How does a small protein grip a helical surface where greasy side chains lie right beside charged ones? It has to cover the first without stranding the second away from water. That is the problem posed by this GST C-terminal domain-containing protein from Oscillatoriales, here paired with a 68-residue minibinder. Every structure and binding verdict below is computed, not measured.

The target sequence is: MISFYQRLQKIKEKPGLYIGYPSVSDLFIFLCGYRRACQDMGLTLSDEELQFHEFQPWLQKRFRLSTSASWAKIILLYSSDENHAFQMFFELLEEFLKSRSQIDKIGEKLEEKQIVQTSFS

The starting binder is: SGLSMTIIIIPEEDNTYIVINARIGNIYYVFLYEFDKNGKLVDFKKLKTEDEDEAFDYVIKLLAKILD

Structure prediction before any mutation:
């Protein structure tokens, strides 16, 4: 059973097998179809899929944009072509995931030191 | 658990077709999604069946129409 990020890693390694060409626009539409099919089958999103929904607003903040453009169009704007943007997506995804890992580690350290912050909910 | 999914992407000049053949246990799903360049869904077809051959035949039917 391949997780969402493991599936993305396979697409990165062999894009011809899954989407035909390393195109950020085609990857975006592929993921739109994947998500919609899961919804239409009544499947709940995995934790990784839920986390990935935060990529869009994270990316907008990262580039200081207030546009309604998708992450694919944003990345393409800063890239020479679809293939370069495809590679940039995975670089930005790794940066995003590192930022989430750092937040998780802070939470773990607060719990280890038995520091309870009851002021948030 | 028990989910398998095959996704076929067919990019056209204006829109992109996604044909999905999925299985959960003994139930087969076939979806056709047509998305515009912005990811907006502009058409949708669905088949749900326990008959694997019916699902396969529908996938072929959808692909034939798209490629026509």
């Amino acid at each position: 059973m391949i997780s969402f990020y493991q599936r993305l890693q396979k697409i990165k390694e062999k894009p011809g097998l899954y989407i035909g060409y390393p195109s950020v626009s085609d990857l975006f539409i592929f993921l739109c179809g994947y998500r919609r099919a899961c919804q239409d089958m009544g499947l709940t999103l995995s934790d990784e899929e839920l986390q990935f929904h935060e990529f869009q607003p994270w990316l907008q903040k990262r580039f200081r944009l207030s546009t309604s453009a998708s992450w694919a169009k944003i990345i393409l704007l800063y890239s020479s072509d679809e293939n370069h943007a495809f590679q940039m997506f995975f670089e930005l995804l790794e940066e995003f995931l590192k930022s989430r890992s750092q937040i998780d580690k802070i939470g773990e350290k607060l719990e280890e030191k038995q520091i309870v912050q009851t002021s948030f909910s | 658990s028990g989910l398998s999914m095959t996704i076929i992407i067919i990019p056209e000049e204006d829109n992109t077709y996604i044909v999905i053949n999925a299985r959960i246990g003994n139930i087969y799903y076939v979806f056709l999604y047509e998305f515009d360049k912005n990811g907006k869904l502009v058409d949708f077809k669905k088949l749900k069946t326990e008959d694997e051959d019916e699902a396969f035949d529908y996938v072929i039917k959808l692909l034939a129409k798209i490629l026509d």

The binder lays a sheet of strands across the target's helices, from Ile19 and Asp26 at one end, past Ile29, Phe30 and Ala37, to Asp40, Met41 and Leu43. Each step replaces binder residues in the best design so far.

What is the binding outcome of Ile24 to Ser? A large predicted reduction. Ile24, on the second strand, rests against the target's Met41 and Leu43, and with serine the complex cannot be placed reliably. A small polar group is probably poor cover for these greasy neighbors.

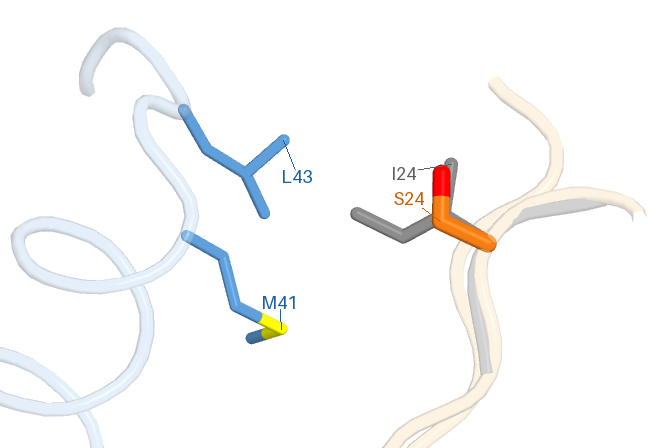
Ile24 to Ser, overlaid on the earlier pose near Met41 and Leu43, with the old side chain gray, the new one orange and target residues blue. In every panel, a dashed line is a polar contact in that particular model; the description keeps to bonds found in a majority of the models.

How should Ile9 to Leu with Tyr33 to Phe rank against the best design so far? Below it in predicted binding. Ile9, on the first strand, meets the target's Ile19, Asp26 and Phe30. Tyr33, on the third, hydrogen-bonds to the target's Asp40 and Ala37 backbone, using a hydroxyl that phenylalanine lacks. The new pose is uncertain, and either replacement could be responsible.

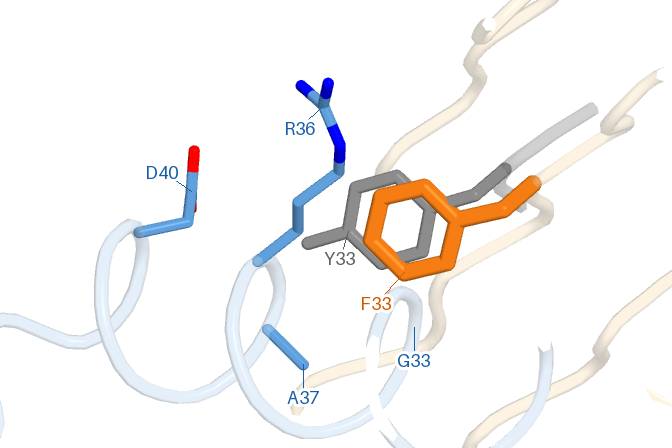
Tyr33 to Phe, with the target's Gly33, Arg36, Ala37 and Asp40.

Should Phe44 to Tyr go into affinity maturation? Yes, it is predicted to boost binding, and it is kept. Phe44, on the fourth strand, leans on the target's Asp40, whereas tyrosine makes no lasting contact. The contacts do not explain the gain.

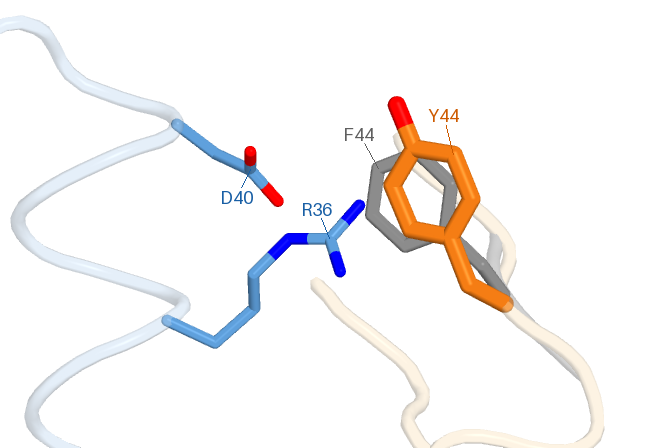
Phe44 to Tyr, with the target's Arg36 and Asp40.

What comes of Ile18 to Val with Leu41 to Gln? A predicted reduction. On the second strand, the shorter valine only grazes the target's Ile29, which isoleucine sat against. The loop glutamine gains a hydrogen bond to the target's Arg36. Looser packing may outweigh that bond, though neither replacement is tried alone.

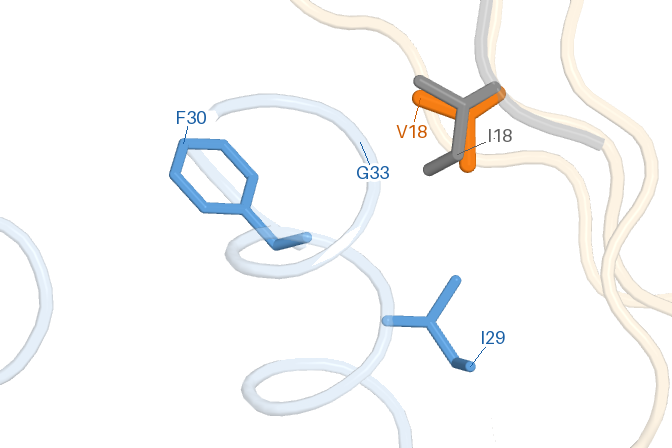
Ile18 to Val, with the target's Ile29, Phe30 and Gly33.

Where does Leu3 to Ile rank? About level with the best design so far in the prediction, so leucine stays. Both isomers touch the target's Met1 from the first strand, suggesting that the branch point matters little here.

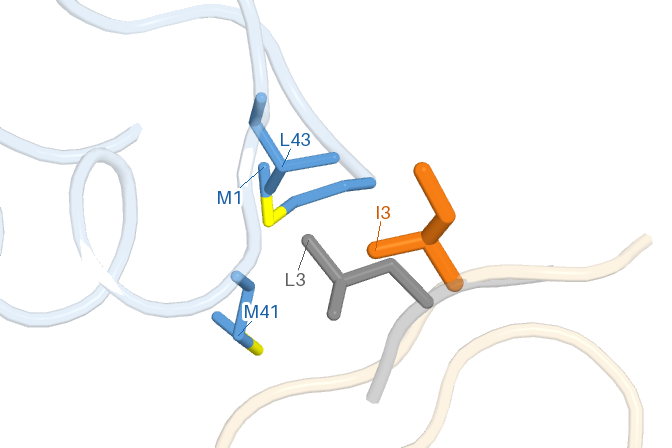
Leu3 to Ile, with the target's Met1, Met41 and Leu43.

Is Asp36 to Asn worth taking forward? Yes, modelled binding improves, and it is adopted. Either loop residue merely brushes the target's Ile29, but the binder's Ile9, Pro11 and Ile18 gain contacts with Phe30, Asp26 and Gly33 respectively. Removing a negative charge may let the sheet settle closer.

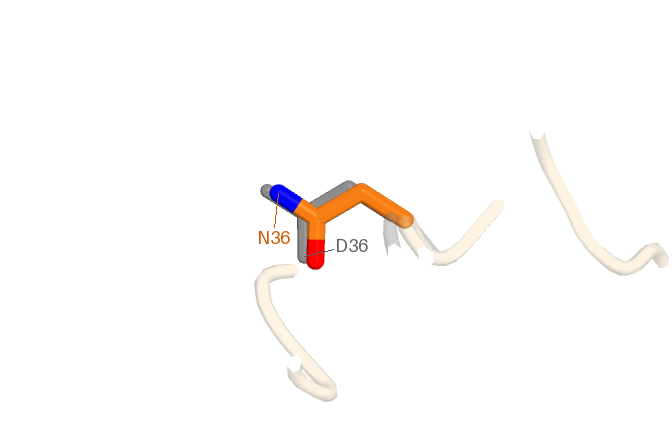
Asp36 to Asn, with no target residue near enough to draw.

What does Pro11 to Lys do to binding? It brings a large predicted reduction. Proline, on the first strand, lies against the target's Asp26, and lysine adds a salt bridge to it. However, the binder's Ile9 loses Asp26, Ile18 loses Gly33, and Lys46, while pairing with the target's Asp40, nears the like-charged Arg36. Proline's rigidity may be worth more than a new charge pair.

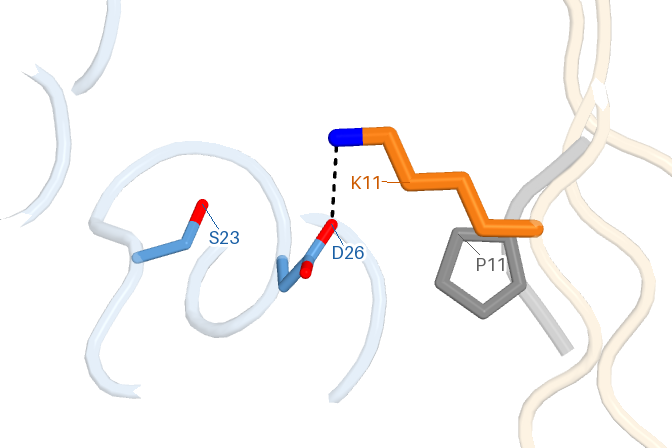
Pro11 to Lys, with the target's Ser23 and Asp26.

How does Ile9 to Tyr with Ile20 to Val compare with the best design so far? It ranks higher in predicted binding, and both are kept. Tyrosine retains the target's Ile19, Asp26 and Phe30, reaches Ile29, and hydrogen-bonds to Asp26 at both side chain and backbone. A ring tipped with a hydroxyl suits such a mixed patch. Val20 still meets the target's Ala37, and the binder's Lys46 forms a salt bridge with Asp40. The two replacements share the credit.

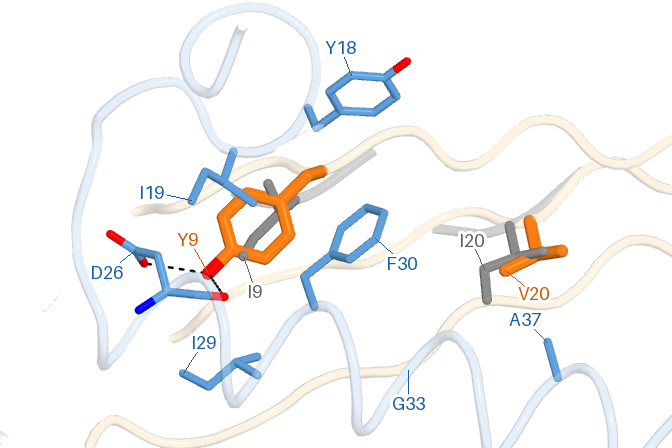
Ile9 to Tyr and Ile20 to Val, with target residues including Ile19, Asp26, Ile29, Phe30 and Ala37.

Should Tyr9 to Glu with Phe35 to Tyr be carried on? No, the pair is expected to undermine binding. Glutamate gives up the ring's contacts and puts a negative charge beside the target's Asp26. Position 35, on the third strand, still covers the target's Ile29, Cys32 and Gly33, so glutamate is the likelier cause.

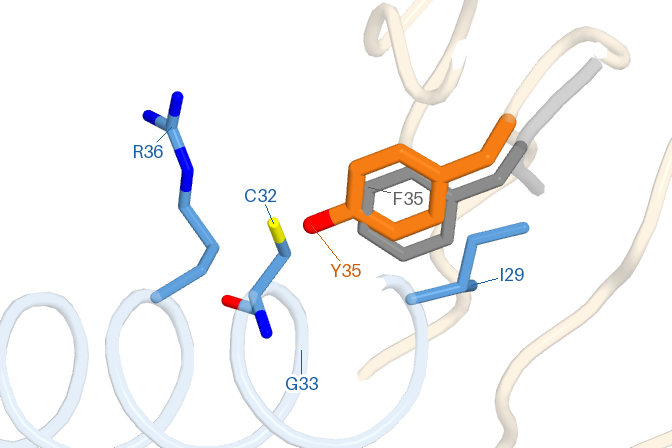
Phe35 to Tyr, with the target's Ile29, Cys32, Gly33 and Arg36.

What is the outcome of Tyr9 to Trp with Tyr33 to Leu? Predicted binding falls sharply. Tryptophan covers the same target residues without hydrogen-bonding to Asp26. Leucine keeps only the target's Arg36 and makes no hydrogen bonds. The binder's Lys46 also loses its salt bridge, and new bonds to the target's Asp40 from Tyr44 and Lys46 apparently cannot compensate.

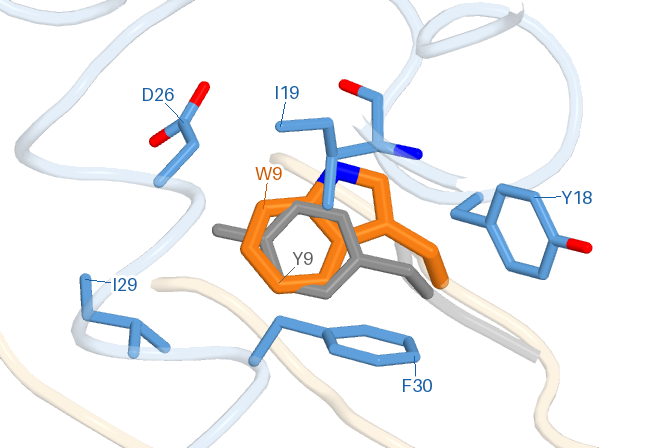
Tyr9 to Trp, with the target's Tyr18, Ile19, Asp26, Ile29 and Phe30.

Where should Tyr9 to Thr be ranked? Far below the best design so far in modelled binding. Threonine has a hydroxyl but holds no steady contact with the target, and the binder's Ile7 slips off Tyr34. This lone replacement suggests that the ring's bulk and reach matter.

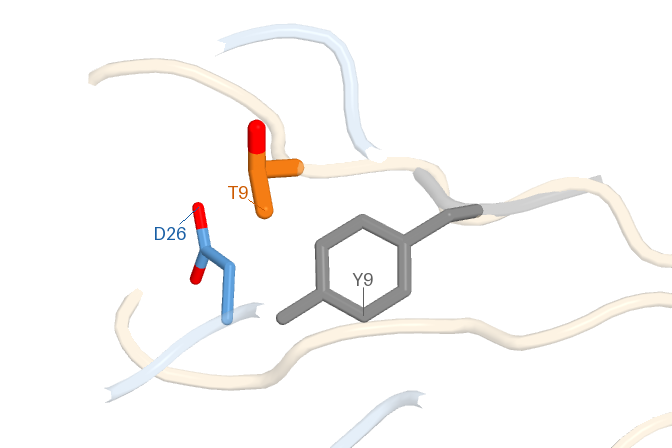
Tyr9 to Thr near the target's Asp26, with the old binder overlaid on the new pose.

Do Tyr9 to Arg and Phe35 to Leu belong in affinity maturation? No, they are predicted to weaken binding greatly. Arginine forms a salt bridge with the target's Asp26 but abandons Ile19, Ile29 and Phe30. Leucine keeps Ile29 while losing Cys32 and Gly33. Charge pairing seems a poor substitute for the surface these rings cover.

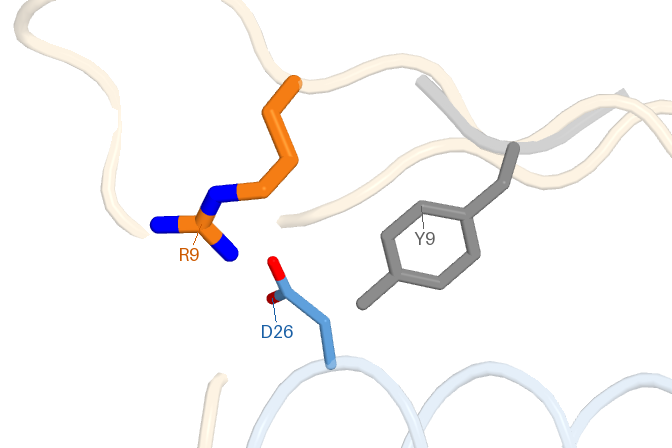
Tyr9 to Arg near the target's Asp26, with the old binder overlaid on the new pose.

What follows from Lys46 to Tyr? A steep drop in predicted binding. Lysine, on the fourth strand, lies along the target's Asp40 and pairs with its charge. Neutral tyrosine cannot form that salt bridge, which may be why the variant finds no dependable pose.

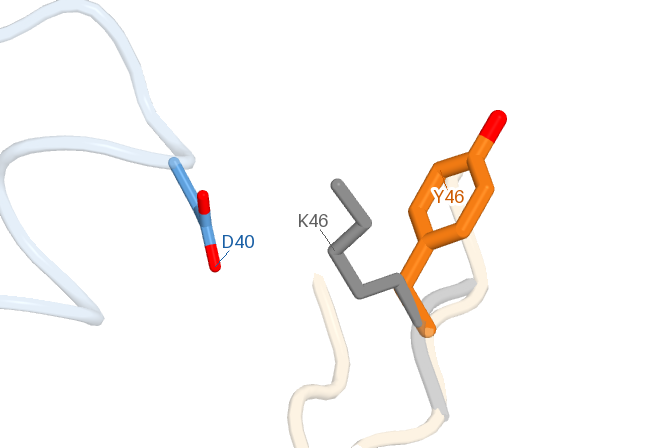
Lys46 to Tyr, overlaid on the earlier pose near the target's Asp40.

How does Pro11 to Ser with Leu41 to His rank? Below the best design so far, by prediction. Before and after, these positions only skim the target's Asp26 and Arg36 respectively. The binder's Lys46 loses its hold on Asp40, but the local contacts do not show why.

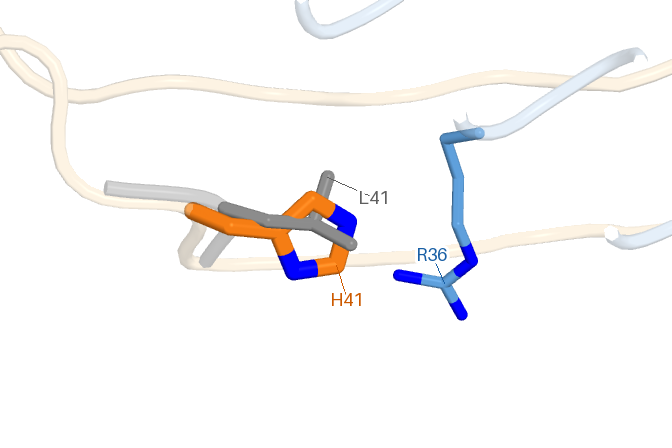
Leu41 to His, with the target's Arg36.

Should Phe31 to Arg go forward? No, it is expected to damage binding badly. The ring spans the target's Ala37, Asp40 and Met41 from the third strand, while arginine scarcely reaches Asp40. The binder's Tyr33 also loses its hydrogen bonds to the target's backbone. Despite the nearby acid, this spot appears to need a nonpolar face.

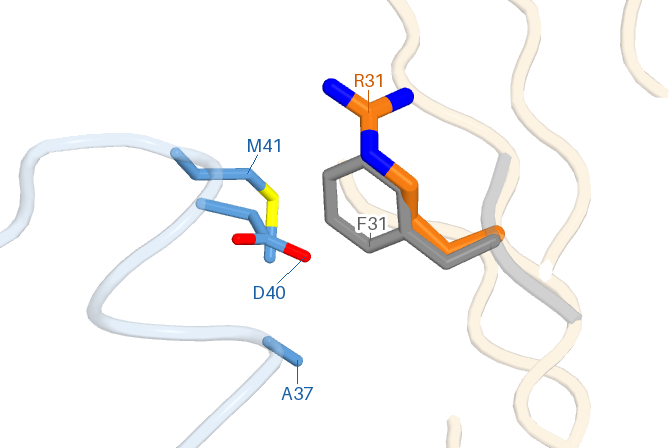
Phe31 to Arg, with the target's Ala37, Asp40 and Met41.

What is the binding outcome of Leu3 to Ala with Thr16 to Val? A predicted improvement, and both are kept. Alanine lets go of the target's Met41 but stays on Met1, which the binder's Met5 now touches too. On the second strand, valine trades threonine's hydroxyl for a methyl, plausibly a better partner for the target's Ile29. Their separate contributions are unknown.

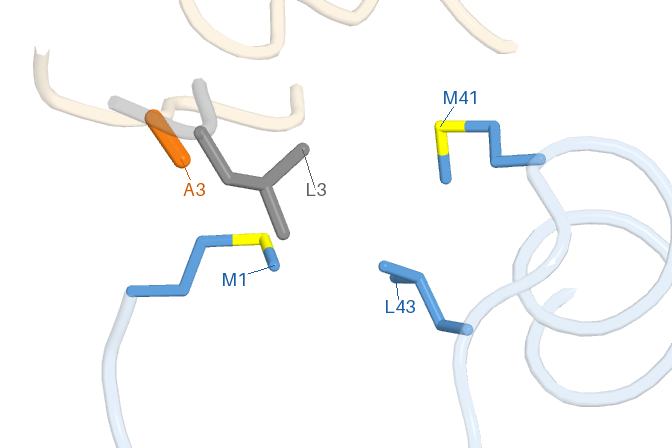
Leu3 to Ala, with the target's Met1, Met41 and Leu43.

The best design overall carries Ala3, Tyr9, Val16, Val20, Asn36 and Tyr44. It has a confidently modelled interface and is predicted to bind far better than the start.

Its sequence is: SGASMTIIYIPEEDNVYIVVNARIGNIYYVFLYEFNKNGKLVDYKKLKTEDEDEAFDYVIKLLAKILD

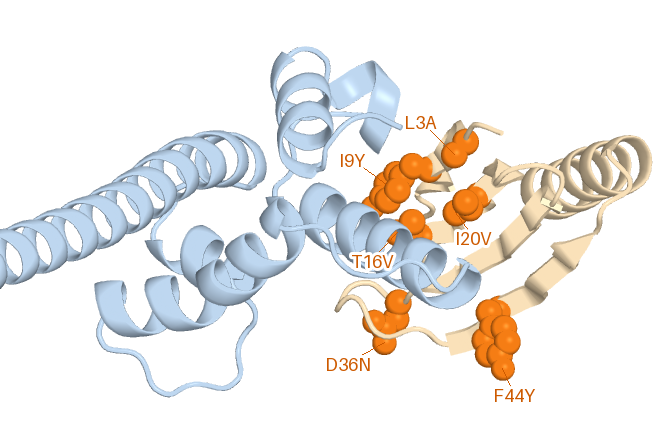
The final complex, with the target pale blue, the binder pale orange and side chains that differ from the start as orange spheres.

What, then, does this target want? The predictions favor a nonpolar sheet edged with well-placed polar groups. Binder Ile24 and Phe31 cover the target around Met41, while Val16, Ile18 and Phe35 gather on Ile29. Tyrosines at binder positions 9 and 33 combine packing with hydrogen bonds to the target's Asp26 and Asp40 respectively, and Lys46 supplies a positive partner for Asp40. Away from the core, the models prefer Pro11, neutral Asn36 and Tyr44, and accept a small residue at position 3.

The predictions argue against placing small polar or charged side chains over the greasy patches, bringing an acid close to the target's Asp26, or giving up a ring or proline for a salt bridge. Lessons from paired replacements remain the least certain.